Designing an antibody Fv against a Variovorax protein

The target is the carboxypeptidase regulatory-like domain-containing protein from Variovorax: MSSVQAFIISKNLRRALLVCACAAGAFGAQAQSAMPQWKGEGAVRYVCGGIGSDESNAIRAAMKDHPLALLFARADGAYLADVQVDIKGADGAPSLTWRASGPVCLVDIPAGRYTISATTTGGDAKSQSVTVGGGSKTASFRF

The starting Fv, numbered sequentially along each chain: VH: EVQLQQSGPELVKPGASVKVSCKASGYSFTNLAMYWVKQNHGESLEWIAYINGYLGKIFYNQKFQGKATVTLDKSSSTAFMHLNSLTSEDSAVYYCARFYDYYDFWGQGTLVTVSA VL: QAVVTQESALTTSPGETVTLTCRSSTGIDPFVTFVNWVQEKPDHLFSGLIGVDNYRNPGVPARFSGSLTGDKAVLTITGAQTEDEAIYFCALKDFNVWVFGGGTKLTVL

Folding the sequences together gives this model.
């Protein structure tokens, strides 16, 4: 993997990542420093948050720049954390499993068809099929 | 069916503290989403605090940081809100509200009067 | 902070359809924003009407419905009745922060 150096610039939110040909010099360092660290393996990367206000603002600003966003909440609207996520790709698309540390995850994943399964710490499980590609996609899991 | 019963009105002097209670009945008082609201003199509503029992977190409106403290007693199915260092600006009706499933249920309100 | 704006007052007649709107200065993102509607009747009697995902609270008449249209939340009363005269508040939860609208006083004549 790659380490992406976070840049600190006051108050403006911009692109979440940087680096190579990134226009890092004009972007807001506060948004970059507030974004949690991206994780993942191979072609699937993710970042989760949405509990603290700074990370929630960073995630909100970045959602439209990423192909997939996931939300985990109860029927009463309360956000959940520590949800076990399993993304399985169809027809050669990649797969990955992780535990979401916060209620909202941004996921960088190639275009393709996926089945996404989410299981709460209490054992409630839900699945959705999602086609990624052609813009930002959102999937809400309600338990 | 679902009911939230709040404690009765309070008349207090500036500088004092009050503790408003909100007792739930008609359902299990486990992991919950609940919030507290201030109704300013007959009109506007302000959110005070939001409890997410699934995260184990209480989120406060910044305006009420240090003013309000919310606690839960699961054994009595009661939530409490403590207001400290009261001034006349704290005189208001205070409500607890709870989501159960998709639904939003409100207590009857507690009038707090800070005599000036 | 977000400012949530509602009509201050509306007047309707029994049997008419009336819509109440709710807008946020920071917009409404249906992915992360939850909207609910609350009715206040005399003696500061608050009742939830429309909860999470526009579900109607138990016992609320079917003439009440909630929706999201563009960047606003809407409460529709189809066939208003005299007992619907009340103040209606919208409440928005965006992530873990709540903001209430100023309330709409509905008169049914």
């Amino acid at each position: 993997m790659s380490s992406v150096q976070a840049f600190i610039i006051s108050k403006n939110l911009r692109r979440a990542l940087l680096v190579c040909a990134c226009a890092a010099g004009a972007f807001g360092a506060q948004a970059q420093s507030a974004m949690p660290q991206w994780k993942g393996e191979g072609a699937v990367r993710y970042v989760c948050g949405g509990i603290g206000s700074d990370e929630s603002n960073a995630i909100r600003a970045a959602m439209k720049d990423h192909p997939l966003a996931l939300l985990f909440a109860r029927a009463d609207g309360a956000y959940l954390a520590d949800v076990q996520v399993d993304i399985k790709g169809a027809d050669g698309a990649p797969s990955l499993t992780w535990r979401a540390s916060g209620p909202v995850c941004l996921v960088d994943i190639p275009a393709g068809r996926y089945t996404i399964s989410a299981t709460t710490t209490g054992g409630d499980a839900k699945s959705q099929s999602v086609t990624v590609g052609g813009g930002s996609k959102t999937a809400s899991f309600r338990f | 069916e679902v009911q939230l019963q709040q404690s009765g009105p309070e008349l207090v002097k500036p500088g004092a503290s009050v503790k408003v209670s909100c007792k739930a009945s008609g359902y299990s008082f486990t992991n919950l989403a609940m919030y507290w609201v201030k109704q300013n003199h007959g009109e506007s509503l302000e959110w005070i605090a939001y409890i997410n029992g699934y995260l184990g977190k209480i989120f406060y409106n910044q305006k009420f940081q240090g003013k309000a403290t919310v606690t839960l007693d699961k054994s009595s199915s009661t939530a409490f809100m403590h207001l400290n260092s009261l001034t006349s600006e704290d005189s208001a009706v205070y409500y607890c509200a709870r989501f159960y499933d998709y639904y939003d249920f409100w207590g009857q309100g507690t009038l707090v009067t800070v005599s000036a | 902070q977000a400012v949530v704006t509602q009509e201050s007052a509306l007047t309707t007649s029994p049997g008419e359809t009336v819509t109440l709107t709710c807008r946020s200065s920071t917009g409404i993102d249906p992915f992360v924003t939850f909207v609910n509607w609350v009715q206040e009747k005399p003696d500061h009697l608050f009742s939830g009407l429309i909860g999470v995902d526009n579900y109607r609270n138990p016992g609320v008449p079917a003439r009440f419905s909630g929706s999201l249209t563009g960047d606003k939340a809407v409460l529709t009363i189809t066939g208003a009745q005299t007992e619907d005269e009340a103040i209606y508040f919208c409440a928005l939860k965006d992530f873990n922060v709540w903001v209430f609208g100023g309330g709409t006083k509905l008169t049914v004549l």

All structures and binding changes described here are computational predictions, not experimental observations.

1. Problem: VH Y54 lies against target R74, A78 and L80 and hydrogen bonds to D76, while VH Y102 touches target A75. What happens with the swaps VH Y54K and Y102H? Solution: The modelled interface deteriorates, so the starting design remains the running best. The pose shifts, with VH K54 reaching target G122 and forming a salt bridge with D124. VH H102 still touches target A75, but VH N52 and L55 lose their hold on target Y79. The new charge pair probably cannot repay the lost loop contacts, though either swap could contribute.

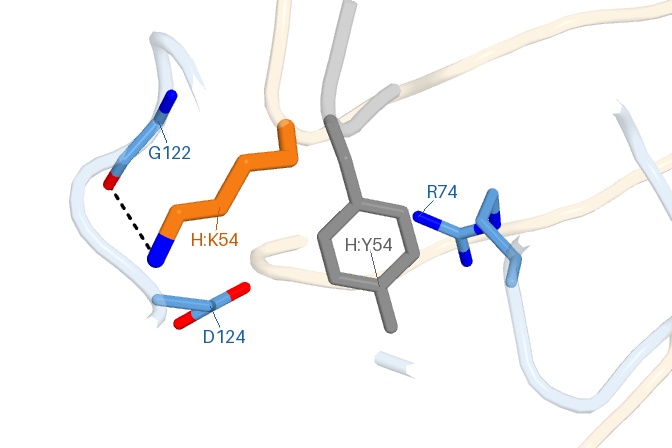
VH Y54K near target R74, G122 and D124, with the old binder laid onto the new pose (old side chain gray, new orange, target blue). These views use one predicted model apiece and draw its polar contacts as dashes; the text goes by what most predictions agree on, which may be fewer bonds.

2. Problem: VH D101 shares a backbone-to-backbone hydrogen bond with target D76, and VL K93 bonds to the backbone of target G77. How do VH D101S and VL K93F fare? Solution: The modelled interface improves, and both swaps enter the running best. VL F93 rests against target Y79, while VH S101 only grazes target A75 and D76. VH Y102 gains contact with target R142, and VL F95 trades packing against target Y79 for a backbone hydrogen bond to it. Pairing aromatic rings may help, as may removing a negative charge near target D76, but this round cannot separate the two.

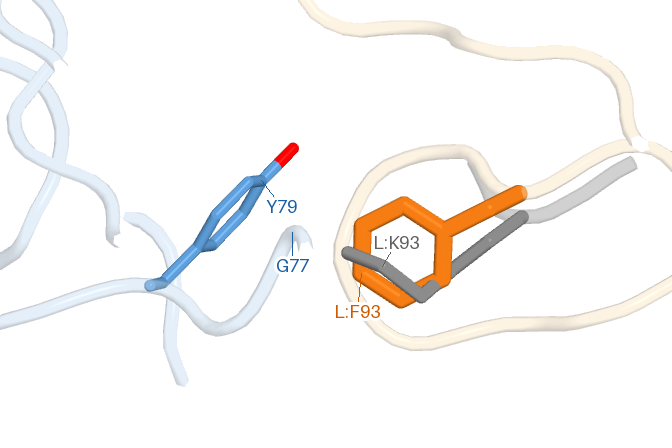
VL K93F beside target G77 and Y79.

3. Problem: In CDR-L3, VL D94 forms a salt bridge with target R60, and VL F95 nestles among target G50, S56, R60 and V104. What do VL D94K and F95L do? Solution: The modelled interface deteriorates sharply, and no reliable pose emerges. Lysine would probably repel the arginine, and leucine offers less surface than the ring. Either could be responsible.

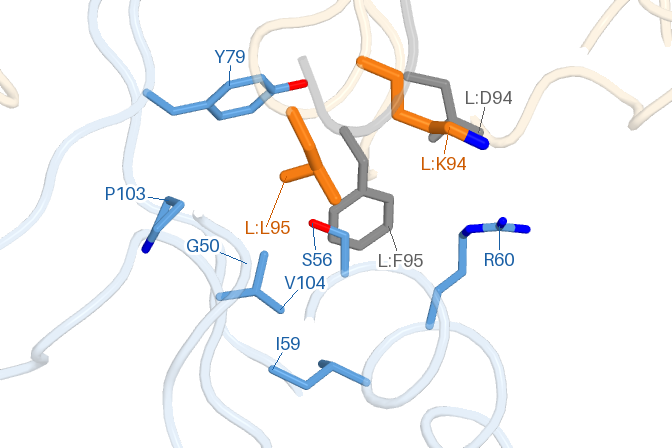
VL D94K and F95L with target residues including G50, S56, R60 and V104.

4. Problem: VH F99 touches target D76, and VL D53 pairs its charge with target R142. What follows from VH F99H and VL D53W? Solution: The modelled interface deteriorates greatly. The Fv cannot be placed with confidence, so its new contacts are unknown. Losing the salt bridge is a plausible cause, although the histidine may also matter.

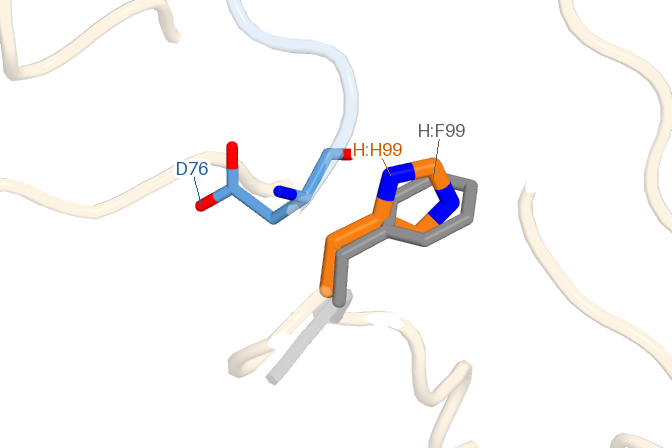
VH F99H next to target D76.

5. Problem: VH Y102, in CDR-H3, now leans on target A75 and R142. How does VH Y102L compare? Solution: The modelled interface deteriorates by a wide margin. Leucine touches target A75 and D76 but not R142, and VH Y54 loses its hydrogen bond and packing with target D76. Gains by VL F31 and F34 apparently do not compensate. Tyrosine's flat ring may be better suited to lying against arginine.

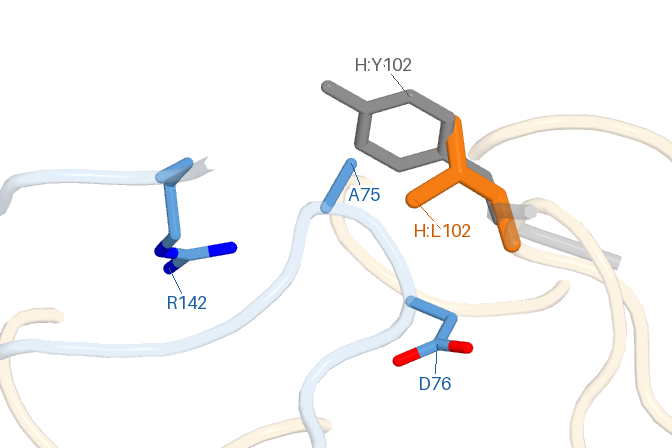
VH Y102L with target A75, D76 and R142.

6. Problem: VH F59, in CDR-H2, sits against target I51. What is the effect of VH F59R? Solution: The modelled interface deteriorates severely, leaving no dependable pose. Isoleucine's side chain offers a charge nothing to pair with, so this spot likely prefers a hydrophobic partner.

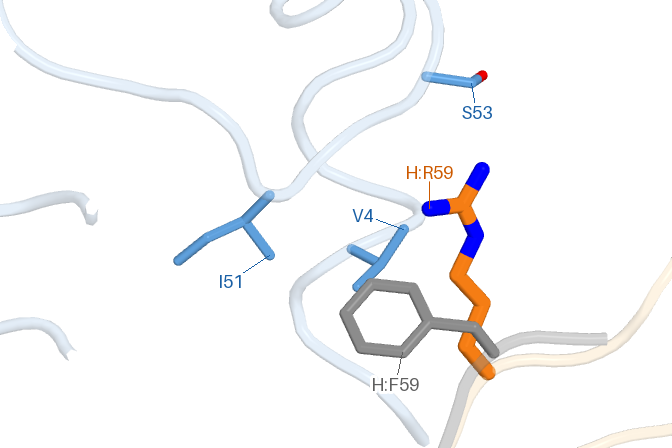
VH F59R, laid onto the earlier design's pose, near target V4, I51 and S53.

7. Problem: In the running best, VH Y54 covers target R74, D76, A78 and L80 and hydrogen bonds to D76. What comes of VH Y54L? Solution: The modelled interface deteriorates steeply, and the pose becomes uncertain. Leucine has neither ring nor hydroxyl, which suggests that hydrophobicity alone is not enough here.

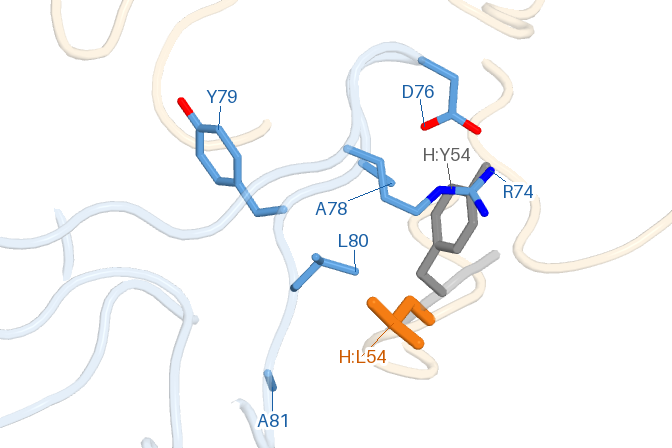
VH Y54L among target residues including R74, D76, A78 and L80.

8. Problem: VL D53, in CDR-L2, makes the salt bridge to target R142. What does VL D53Y do on its own? Solution: The modelled interface deteriorates heavily, with no trustworthy placement of the Fv. Like the tryptophan in round 4, tyrosine removes the charge and adds bulk, so a small acidic side chain seems the better match.

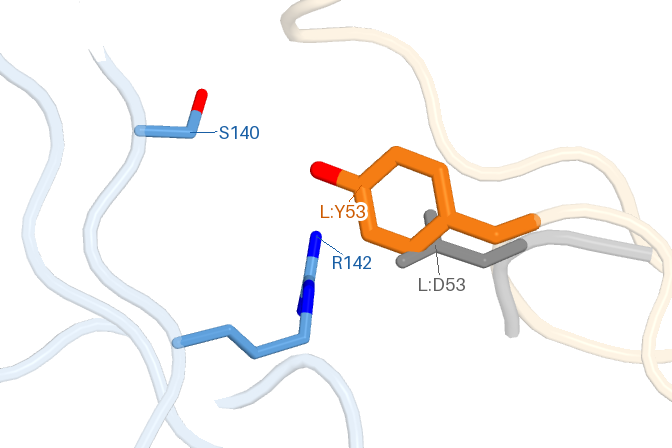
VL D53Y, laid onto the earlier design's pose, near target S140 and R142.

9. Problem: The contacts of VH Y54 include both acidic target D76 and basic target R74. How does VH Y54R fare? Solution: The modelled interface deteriorates drastically, and no pose is well supported. Arginine could in principle pair with the aspartate, but target R74 may repel it. The lysine, leucine and arginine variants together suggest that tyrosine's combination of ring and hydroxyl matters.

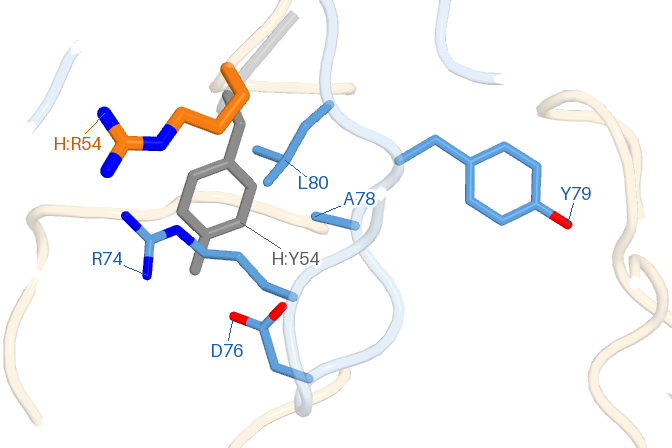
VH Y54R with target R74, D76, A78, Y79 and L80.

10. Problem: VH Y102 contacts target A75 and R142, while VL F31, in CDR-L1, fits against target M63, A69, L70, L71 and T138. What happens with VH Y102W and VL F31W? Solution: The modelled interface deteriorates sharply. No reliable pose shows where the larger rings go. One or both may be too bulky, but neither swap is tested alone.

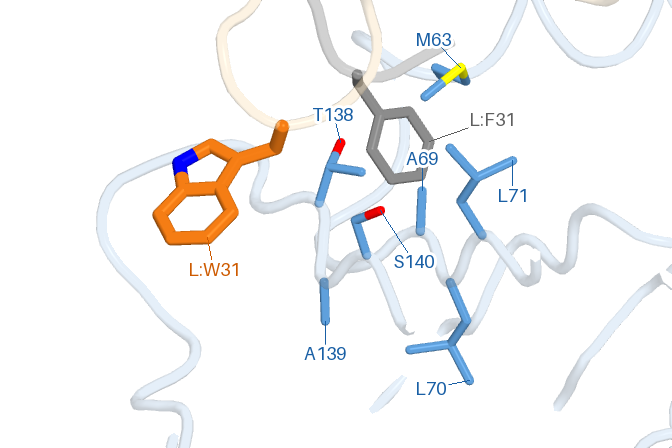
VL F31W by target residues including M63, A69, L70, L71 and T138.

11. Problem: VL F95 lies against target G50, S56, R60 and V104, and its backbone bonds to target Y79. What results from VL F95Q? Solution: The modelled interface deteriorates greatly, and the Fv has no clear placement. Glutamine keeps the same backbone atoms, so the likely cause is exchanging a broad nonpolar ring for a flexible polar chain.

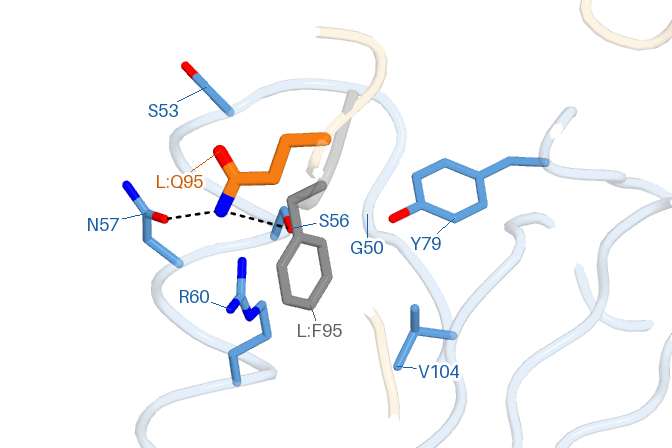
VL F95Q amid target residues including G50, S56, R60, Y79 and V104.

12. Problem: VH A33, in CDR-H1, only brushes target D76 and A78. What does VH A33R bring? Solution: The modelled interface deteriorates severely. Arginine does form a salt bridge with target D76 and touch A78. However, VH Y54 loses its hold on target D76, and VH L55 loses target I51. The long side chain probably crowds its neighbors, costing more than the salt bridge earns.

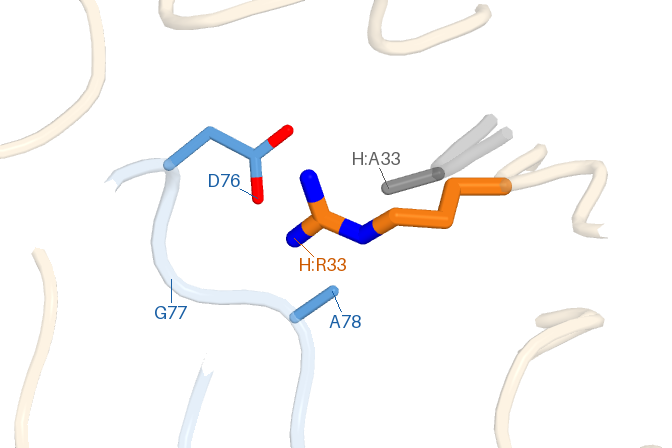
VH A33R beside target D76, G77 and A78.

13. Problem: VH N31 has no stable contact with the target, and VH F99 rests on target D76. How do VH N31Q and F99V fare together? Solution: The modelled interface deteriorates. Glutamine finds no steady partner either, and valine still touches target D76. VH S101 gains a backbone bond to that aspartate, but VH Y102 loses target R142. The smaller valine may let CDR-H3 settle differently, though its effect is not isolated.

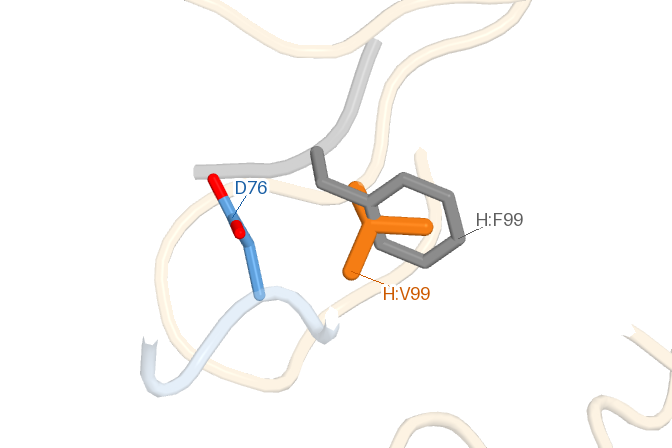
VH F99V next to target D76.

14. Problem: VH Y102 meets target A75 and R142, and VL F95 meets target G50, S56, R60 and V104. What follows from VH Y102E and VL F95M? Solution: The modelled interface deteriorates steeply, with no dependable pose. Glutamate might have paired with target R142, and methionine is still hydrophobic, but losing one or both rings probably outweighs this.

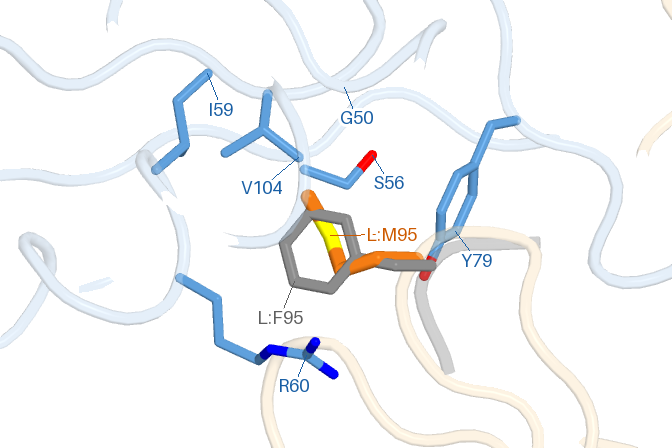
VL F95M with target G50, S56, I59, R60, Y79 and V104.

15. Problem: VH N31, in CDR-H1, has no steady target partner in the running best. What does VH N31S do? Solution: The modelled interface improves, and the swap is kept. Serine hydrogen bonds to target D76, and VL V52 and D53 gain packing against target R142. The small hydroxyl side chain seems to reach the aspartate without displacing VH Y54, unlike the arginine in round 12.

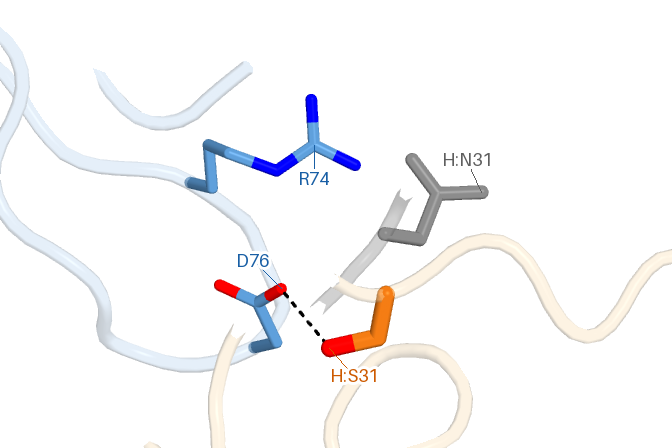
VH N31S near target R74 and D76.

The overall best design carries VH N31S, VH D101S and VL K93F. Its modelled interface improves greatly on the start and is predicted with confidence.

Final sequence: VH: EVQLQQSGPELVKPGASVKVSCKASGYSFTSLAMYWVKQNHGESLEWIAYINGYLGKIFYNQKFQGKATVTLDKSSSTAFMHLNSLTSEDSAVYYCARFYSYYDFWGQGTLVTVSA VL: QAVVTQESALTTSPGETVTLTCRSSTGIDPFVTFVNWVQEKPDHLFSGLIGVDNYRNPGVPARFSGSLTGDKAVLTITGAQTEDEAIYFCALFDFNVWVFGGGTKLTVL

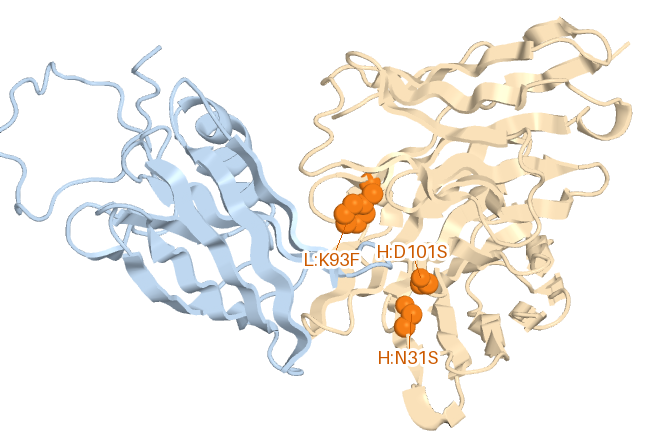
The final complex, with the target pale blue, the binder pale orange and the side chains that differ from the start as orange spheres.

The predictions favor a binder that surrounds the target stretch from R74 to A81. Target D76 takes hydrogen bonds from the uncharged VH S31 and Y54, with VH F99 alongside. Target Y79 takes an aromatic partner in VL F93, plus hydrogen bonds from VH N52, VL V32 and VL F95.

Around this center, the predictions favor rings: VH F59 on target I51, VH Y102 on target A75 and R142, VL F95 by target R60 and V104, and probably VL F31 on the patch around target M63 and L71. Acidic side chains meet the arginines, VL D53 at target R142 and VL D94 at target R60, though the evidence for the latter comes from a paired swap.

The changes to avoid are replacing these rings with aliphatic, polar or charged chains, giving up the salt bridges, and adding long basic residues near target D76. The predictions instead favor modest additions that leave the main contacts in place.